Interviewer: The target is a retrotransposon gag domain-containing protein from Panicum: MDCVVRSWIAGSISTELADAVLERNSTAREAWLAIETQFLGNRETRALFLDAKFRTFVQGDLTITDFCSRLKKMADDLGDLGEPVTDRTLVLNVIRGLNEQYHALGRHFRRSRPFPTFLEVRNDLLLEELTLAQQPSSSTTALVAVGGT

The starting minibinder is: DYDEDYDEDEEEEQQQQEAYQAIVELFEAIQQAAQDEDDFSSEGIRRTARRLLNIANRAYRRLSQQQRYGVSSKFQRLLLRLRRLLLEVLEEAQ

Here is the predicted structure of the unmutated complex.
């Protein structure tokens, strides 16, 4: 069936146009475009990707301000994609992504009753960041200082 | 160390974390390939598809070891679909 249609097109159309119709075998680009459409252009997969980024995002070299702002933006963007993030979930992901010098404070947040809001956590982390910056070996000293309380 | 104070949920959270990391790694590779596709020779596209296939196969193996969370099931189905499309790219290159 399809071969008969191709024969009619090729026989009644210029060689150049027939070659264009018969070049369907160069569809690696079309398969590639299908990958882009299904994995980059689809709202559900974009939400899956953004959620995965949100849940794996770590502080790294970022300041507390930049780190918290990045996570808050991802949470807001997830809400825009139909996957709202609660304040509690945002806090838990802030705590998970913190650098080692904040891990003791993060454990304190997890045990707090009532559970702290994102703004409370950010403010406490900013104060701790300032405190650590005033010490000669703040990363190591922060772990010792928290263990020393 | 921490495992003695954790219940089964903590181990499952770690496995879920690894599944999320696999998702991120794959999508970032796809995005990078899409941004770098100025080299549109058929061989350039095939080389990219082979690289992505290797990444996808590694991600699938890691996620298959973690089977208790729905996120990994959704992503495993996406990985199988991606693998099929990448093999089509490579087959058309033959």
């Amino acid at each position: 069936m399809d071969c008969v249609v191709r024969s009619w097109i090729a026989g009644s159309i210029s060689t150049e146009l027939a070659d264009a119709v018969l070049e369907r075998n160069s569809t690696a680009r079309e398969a590639w475009l299908a990958i882009e459409t299904q994995f980059l252009g689809n709202r559900e997969t974009r939400a899956l990707f953004l959620d995965a980024k949100f849940r794996t995002f770590v502080q790294g070299d970022l300041t507390i301000t930049d780190f918290c702002s990045r996570l808050k933006k991802m949470a807001d963007d997830l809400g825009d994609l139909g996957e709202p993030v609660t304040d509690r979930t945002l806090v838990l992901n802030v705590i998970r992504g913190l650098n080692e010098q904040y891990h003791a404070l993060g454990r304190h947040f997890r045990r707090s009753r009532p559970f702290p809001t994102f703004l409370e956590v950010r403010n406490d982390l900013l104060l701790e960041e300032l405190t650590l910056a005033q010490q000669p070996s703040s990363s190591t000293t922060a772990l010792v200082a928290v263990g020393g309380t | 160390d921490y495992d003695e104070d954790y219940d089964e949920d903590e181990e499952e959270e770690q496995q879920q974390q690894e599944a999320y990391q696999a998702i991120v790694e794959l999508f970032e590779a796809i995005q990078q390939a899409a941004q770098d596709e100025d080299d549109f020779s058929s061989e350039g596209i095939r080389r990219t598809a082979r690289r992505l296939l290797n990444i996808a196969n590694r991600a699938y193996r890691r996620l298959s070891q973690q089977q208790r969370y729905g996120v990994s099931s959704k992503f495993q189905r996406l990985l199988l679909r991606l693998r099929r499309l990448l093999l089509e790219v490579l087959e058309e290159a033959q």

Designer: Every structure and outcome here is a computer prediction, unconfirmed by experiment.

Interviewer: Take I23M+E28M+I30G+L82Y. Binder I23 rests on target A52, E28 on F49, I30 on F39 and L40, and L82 on I35 and F39. Does this compromise predicted binding?

Designer: Yes, it compromises it, so the start remains the working design. The binder shifts. M28 keeps target F49 and Y82 keeps F39, but M23 and G30 only graze the target. Thinner hydrophobic contact is a plausible cause, though no mutation is isolated.

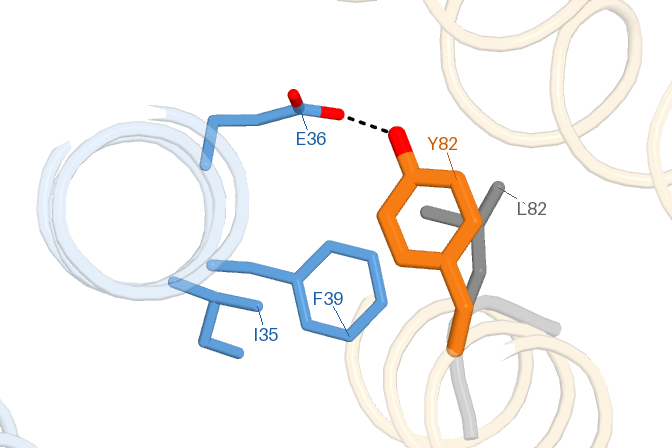
L82Y beside target I35, E36 and F39, with the old side chain gray, the new one orange and target residues blue. Here and below, any dashes link polar atoms that lie close in one sampled model; the text goes by what most predictions agree on, which may be fewer bonds.

Interviewer: Binder F75, in helix 3, just brushes target L48. What's the predicted verdict on F75K?

Designer: Indifferent: no real change, and it isn't kept. The lysine lies against target L48 and D51 and forms a salt bridge with D51, while binder L82 loses I35. The gain and loss may cancel.

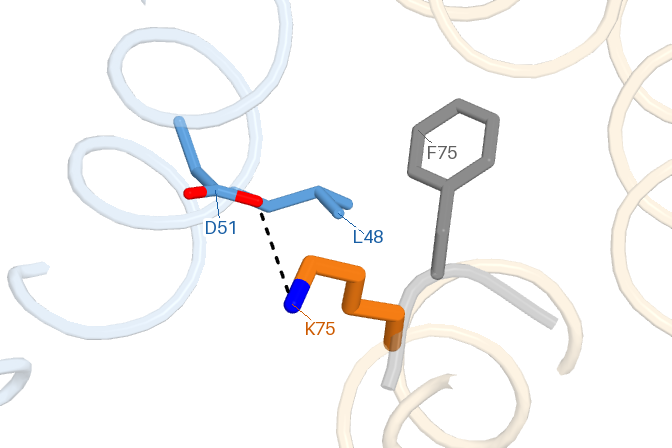
F75K near target L48 and D51, with the old binder overlaid on the new pose.

Interviewer: Binder E92 hydrogen-bonds to target T27 and touches A28. Characterise the predicted outcome of E92Q.

Designer: Essentially unchanged binding, so the working design stands. Glutamine still touches target T27 but loses the hydrogen bond and A28. That suggests neither the bond nor the charge matters much.

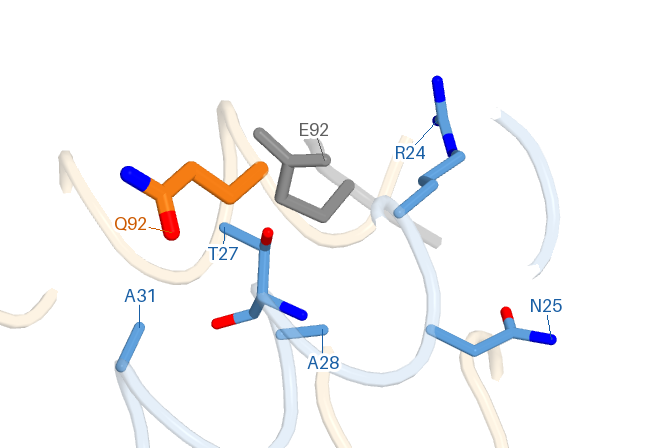
E92Q near target T27, A28 and A31.

Interviewer: Now F27Y+A34L+L85M+L86A. Binder F27 meets target F39, T45 and F49, A34 meets E36, L85 meets A34 and I35, and L86 meets I35. Does this undermine the modelled binding?

Designer: No, it keeps pace, without being adopted. In a shifted pose, Y27 sits against target L40 and F49, L34 adds W32, M85 keeps the leucine's partners, and A86 nearly lets go of I35. Hydrophobic contact seems redistributed with little net effect.

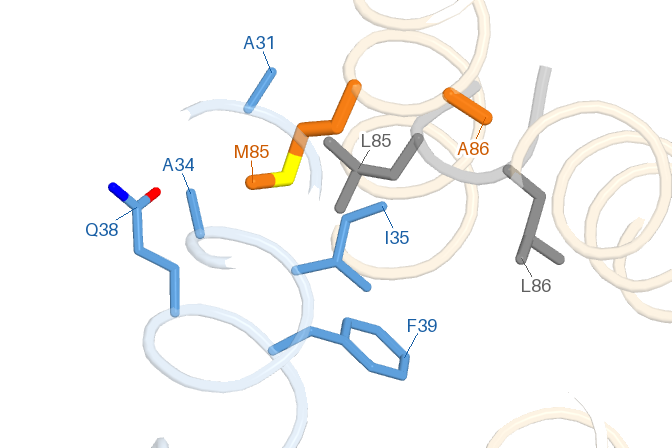
L85M and L86A near target A31, A34, I35, Q38 and F39.

Interviewer: Binder Y20 lies on target A52 and R55, A33 and E37 touch W32, and L86 touches I35. E37 also hydrogen-bonds to W32, close to the like-charged target E36. Would ordering Y20F+A33V+E37G+L86D give me a better predicted binder?

Designer: No, a worse one, so it's dropped. F20 adds target T56 and V33 keeps W32, but G37 and D86 make no lasting contact. The pose moves, and binder L82 and V89 lose target I35 and A31. Aspartate probably suits that nonpolar patch poorly, although the glycine could also destabilise helix 1.

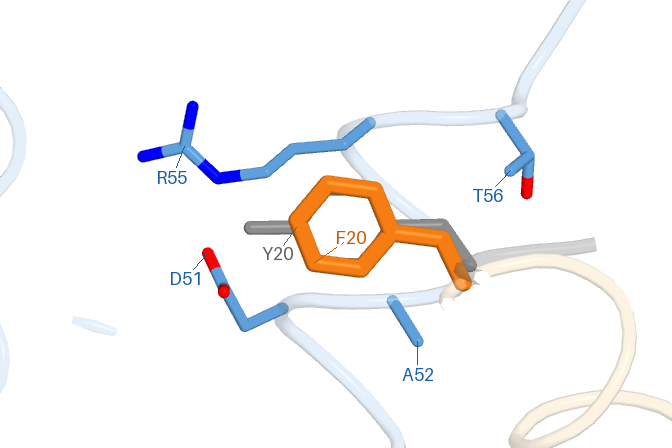
Y20F near target D51, A52, R55 and T56.

Interviewer: Next is K74R+F75K+L86Y+E92L, all in helix 3. Binder K74 has no stable partner, F75 grazes target L48, L86 touches I35, and E92 meets T27 and A28. Does this disrupt the predicted association?

Designer: No, association is promoted, and this becomes the working design. R74 forms salt bridges with target E44 and E83, and K75 with D51. Y86 spans W32 and I35, while L92 rests on T27 and A28. Complementary charges and broader nonpolar contact probably help. F75K alone made no difference, so the gain seems to need at least one of the others.

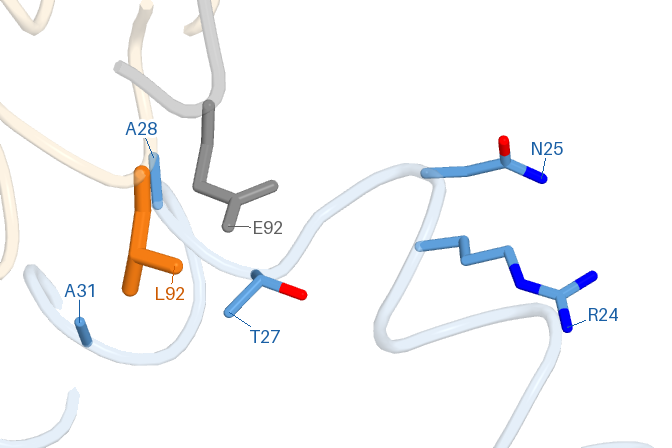
E92L near target T27, A28 and A31.

Interviewer: In that design, binder I23 contacts target L48, F49 and A52, L78 contacts F39, E44 and L48, and V89 contacts A31 and W32. Loop residue D38 has no steady partner. Does I23L+D38E+L78F+V89A compromise predicted binding?

Designer: Yes, severely, and it's discarded. L23 keeps only target A52, A89 loses contact, and E38 finds none. F78 trades target E44 for T45, the binder shifts, and its L92 leaves T27. Losing close hydrophobic fit in both helices may explain it.

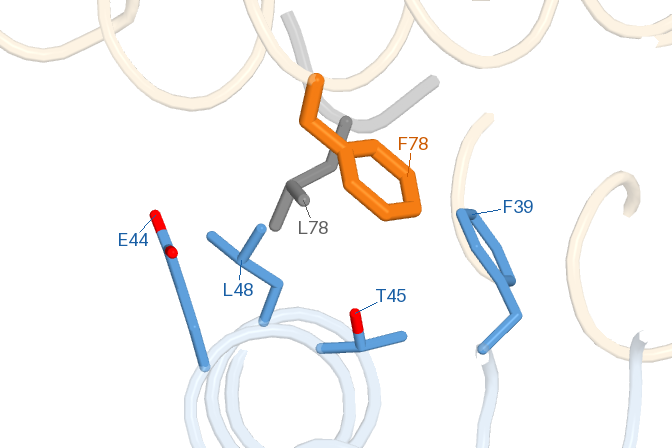
L78F among target F39, E44, T45 and L48.

Interviewer: Binder S42, in helix 2, makes no consistent target contact. What's the predicted verdict on S42I?

Designer: Unfavorable: weaker binding, so serine stays. The isoleucine finds no partner either, yet the pose changes, and binder I45, Y86 and V89 lose target R29, I35 and A31, respectively. The effect looks indirect. Serine often stabilises the start of a helix, which isoleucine does poorly.

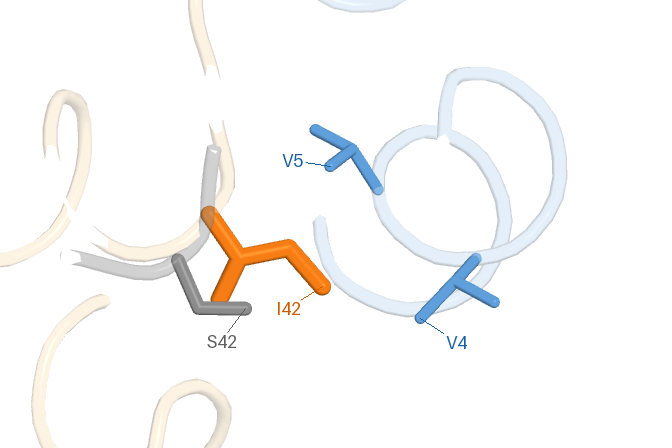
S42I with target V4 and V5, the old binder overlaid on the new pose.

Interviewer: Binder I23 sits against target L48, F49 and A52. Characterise the predicted outcome of I23Y.

Designer: Impaired binding, and isoleucine is retained. Tyrosine touches the same residues, while binder L78 moves from target E44 to T45 and R74 picks up L48. The contacts don't clearly explain the loss, though the larger ring may fit less well.

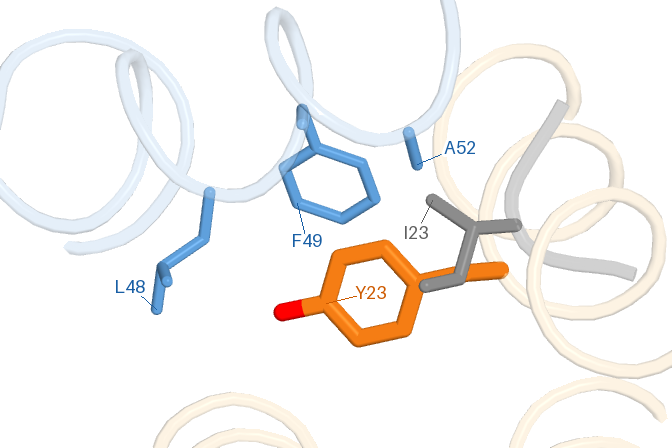
I23Y against target L48, F49 and A52.

Interviewer: Consider Y20P+F27V+A49L+L92A. Binder Y20 covers target A52, R55 and T56, F27 touches F49, A49 skims W32, and L92 touches T27 and A28. Does this undermine the modelled binding?

Designer: Yes, it undermines it badly, and nothing carries forward. V27 keeps target F49 and L49 settles against W32, but P20 loses T56 and A92 disengages. The pose shifts, breaking the bridge from binder R74 to target E83. Proline tends to distort helices, making it one suspect among several.

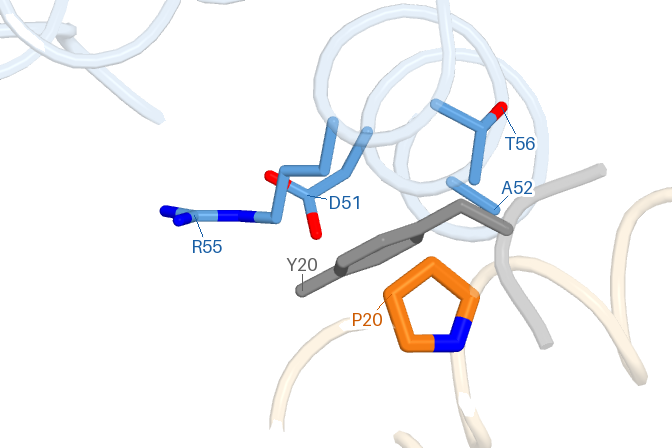
Y20P near target D51, A52, R55 and T56.

Interviewer: Then Y20E+L26Y+A33I+F40W. Binder Y20 has those same partners, L26 touches target F49, A33 grazes W32, and F40, in a loop, lies on R29 and W32. Would ordering this give me a better predicted binder?

Designer: No, a far worse one, so the working design holds. W40 adds target L33, but Y26 and I33 lack stable contacts. E20 lands near target D51, and binder Q17 loses its hydrogen bond to the R55 backbone. Repulsion between the two acids may contribute, as may the lost hydrophobic contact.

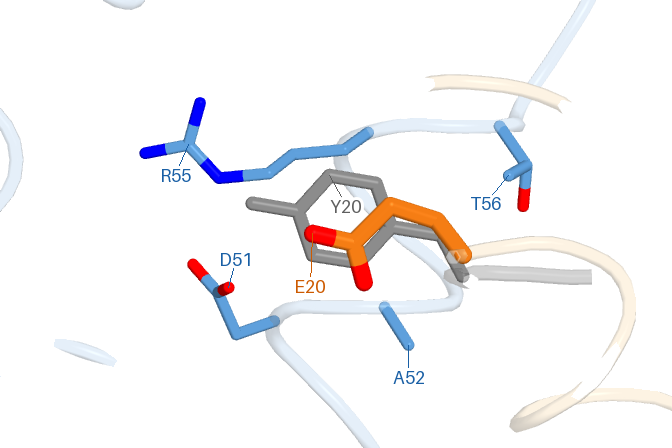
Y20E near target D51, A52, R55 and T56.

Interviewer: What about F40M alone, replacing the binder ring that lies on target R29 and W32? Does it disrupt the predicted association?

Designer: No, association is promoted, and M40 joins the working design. The methionine has no persistent target contact, so contacts don't account for the gain. Perhaps a flexible side chain lets the loop settle more easily.

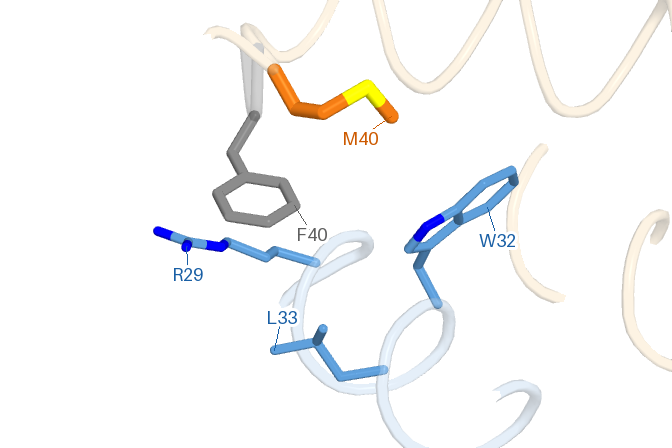
F40M near target R29, W32 and L33.

Interviewer: With M40 in place, binder S42 still has no regular partner. Does S42I compromise predicted binding in this setting?

Designer: Yes, it compromises it again, and serine stays. This time isoleucine reaches target N25, and binder A34 gains E36, but binder R81 and L85 lose target F39. Both results suggest that position 42 influences how the rest of the binder sits.

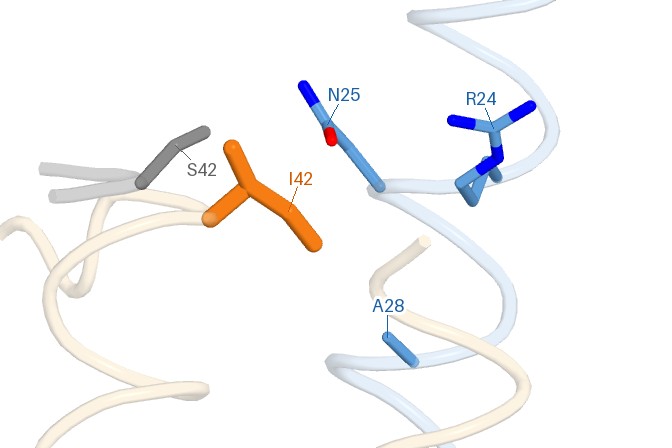
S42I near target R24, N25 and A28.

Interviewer: Binder A33 touches target W32, L78 touches F39, E44 and L48, R81 touches F39, and L85 touches I35 and F39. What's the predicted verdict on A33S+L78K+R81N+L85V?

Designer: Unfavorable: much weaker binding, so it's set aside. S33 hydrogen-bonds to target E36, but K78 only grazes E44, and N81 and V85 move to W8 as the binder repositions. Binder R74 also loses its bridge to target E83. Stripping helix 3 of these contacts around target F39 probably unseats it.

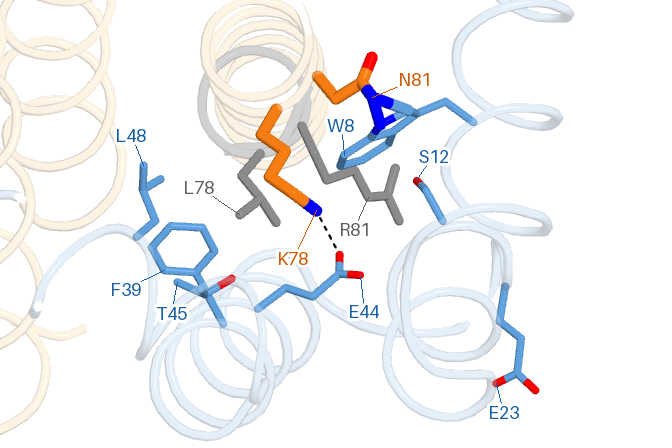
L78K and R81N with target W8, F39, E44 and L48.

Interviewer: Take Y20I+L52W+R74H+L92T. Binder Y20 covers target A52, R55 and T56, L52 touches W32, R74 bridges to E44 and E83, and L92 touches A28. Characterise the predicted outcome.

Designer: Greatly impaired binding, and it isn't kept. The complex is too uncertain to describe new contacts. Mostly uncharged histidine would be a poor substitute in those salt bridges, and tryptophan might crowd target W32, but both ideas are conjecture.

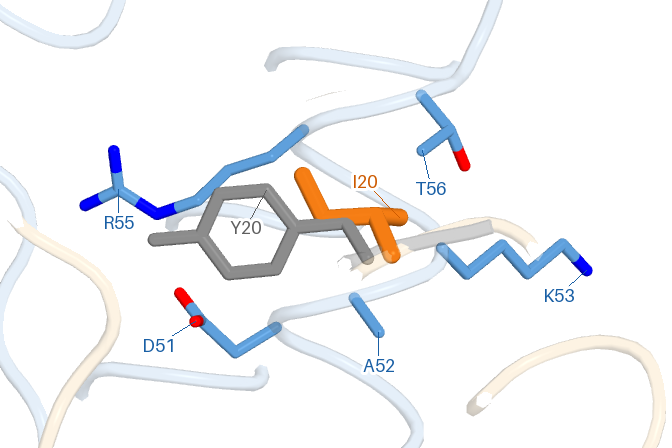
Y20I near target A52, R55 and T56, with the variant overlaid on the earlier design's pose.

Interviewer: Which design comes out best overall?

Designer: The one carrying F40M+K74R+F75K+L86Y+E92L. It is predicted to bind far better than the start, with a confidently modelled interface.

Its sequence is: DYDEDYDEDEEEEQQQQEAYQAIVELFEAIQQAAQDEDDMSSEGIRRTARRLLNIANRAYRRLSQQQRYGVSSRKQRLLLRLRRLYLEVLELAQ

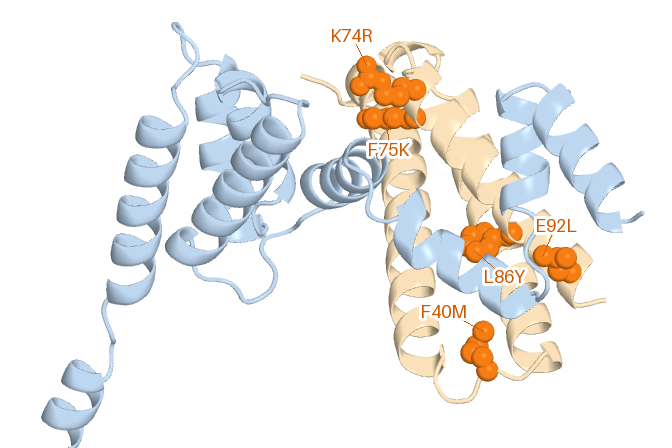
The final complex, with the target pale blue, the binder pale orange and the changed side chains as orange spheres.

Interviewer: What does this target want from a binder?

Designer: The predictions favor broad hydrophobic coverage supported by complementary charges. In binder helix 1, that means Y20 across target A52, R55 and T56, with I23, V24, L26 and F27 over the patch around target L48, F49 and A52. In helix 3, they favor leucines at 78, 82 and 85 around target F39, and Y86 and V89 against target W32, which binder T48 and L52 also cover. Positive side chains at binder 74 and 75 suit target E44, E83 and D51, though their individual benefit is unproven. Position 92 tolerates glutamine and holds leucine in the best design.

They also favor methionine over phenylalanine at binder 40, and disfavor tyrosine at 23 and isoleucine at 42. On evidence from combined mutations only, avoid proline or an acid at 20, aspartate at 86, lysine at 78, and shrinking the hydrophobic side chains at 30 and 89.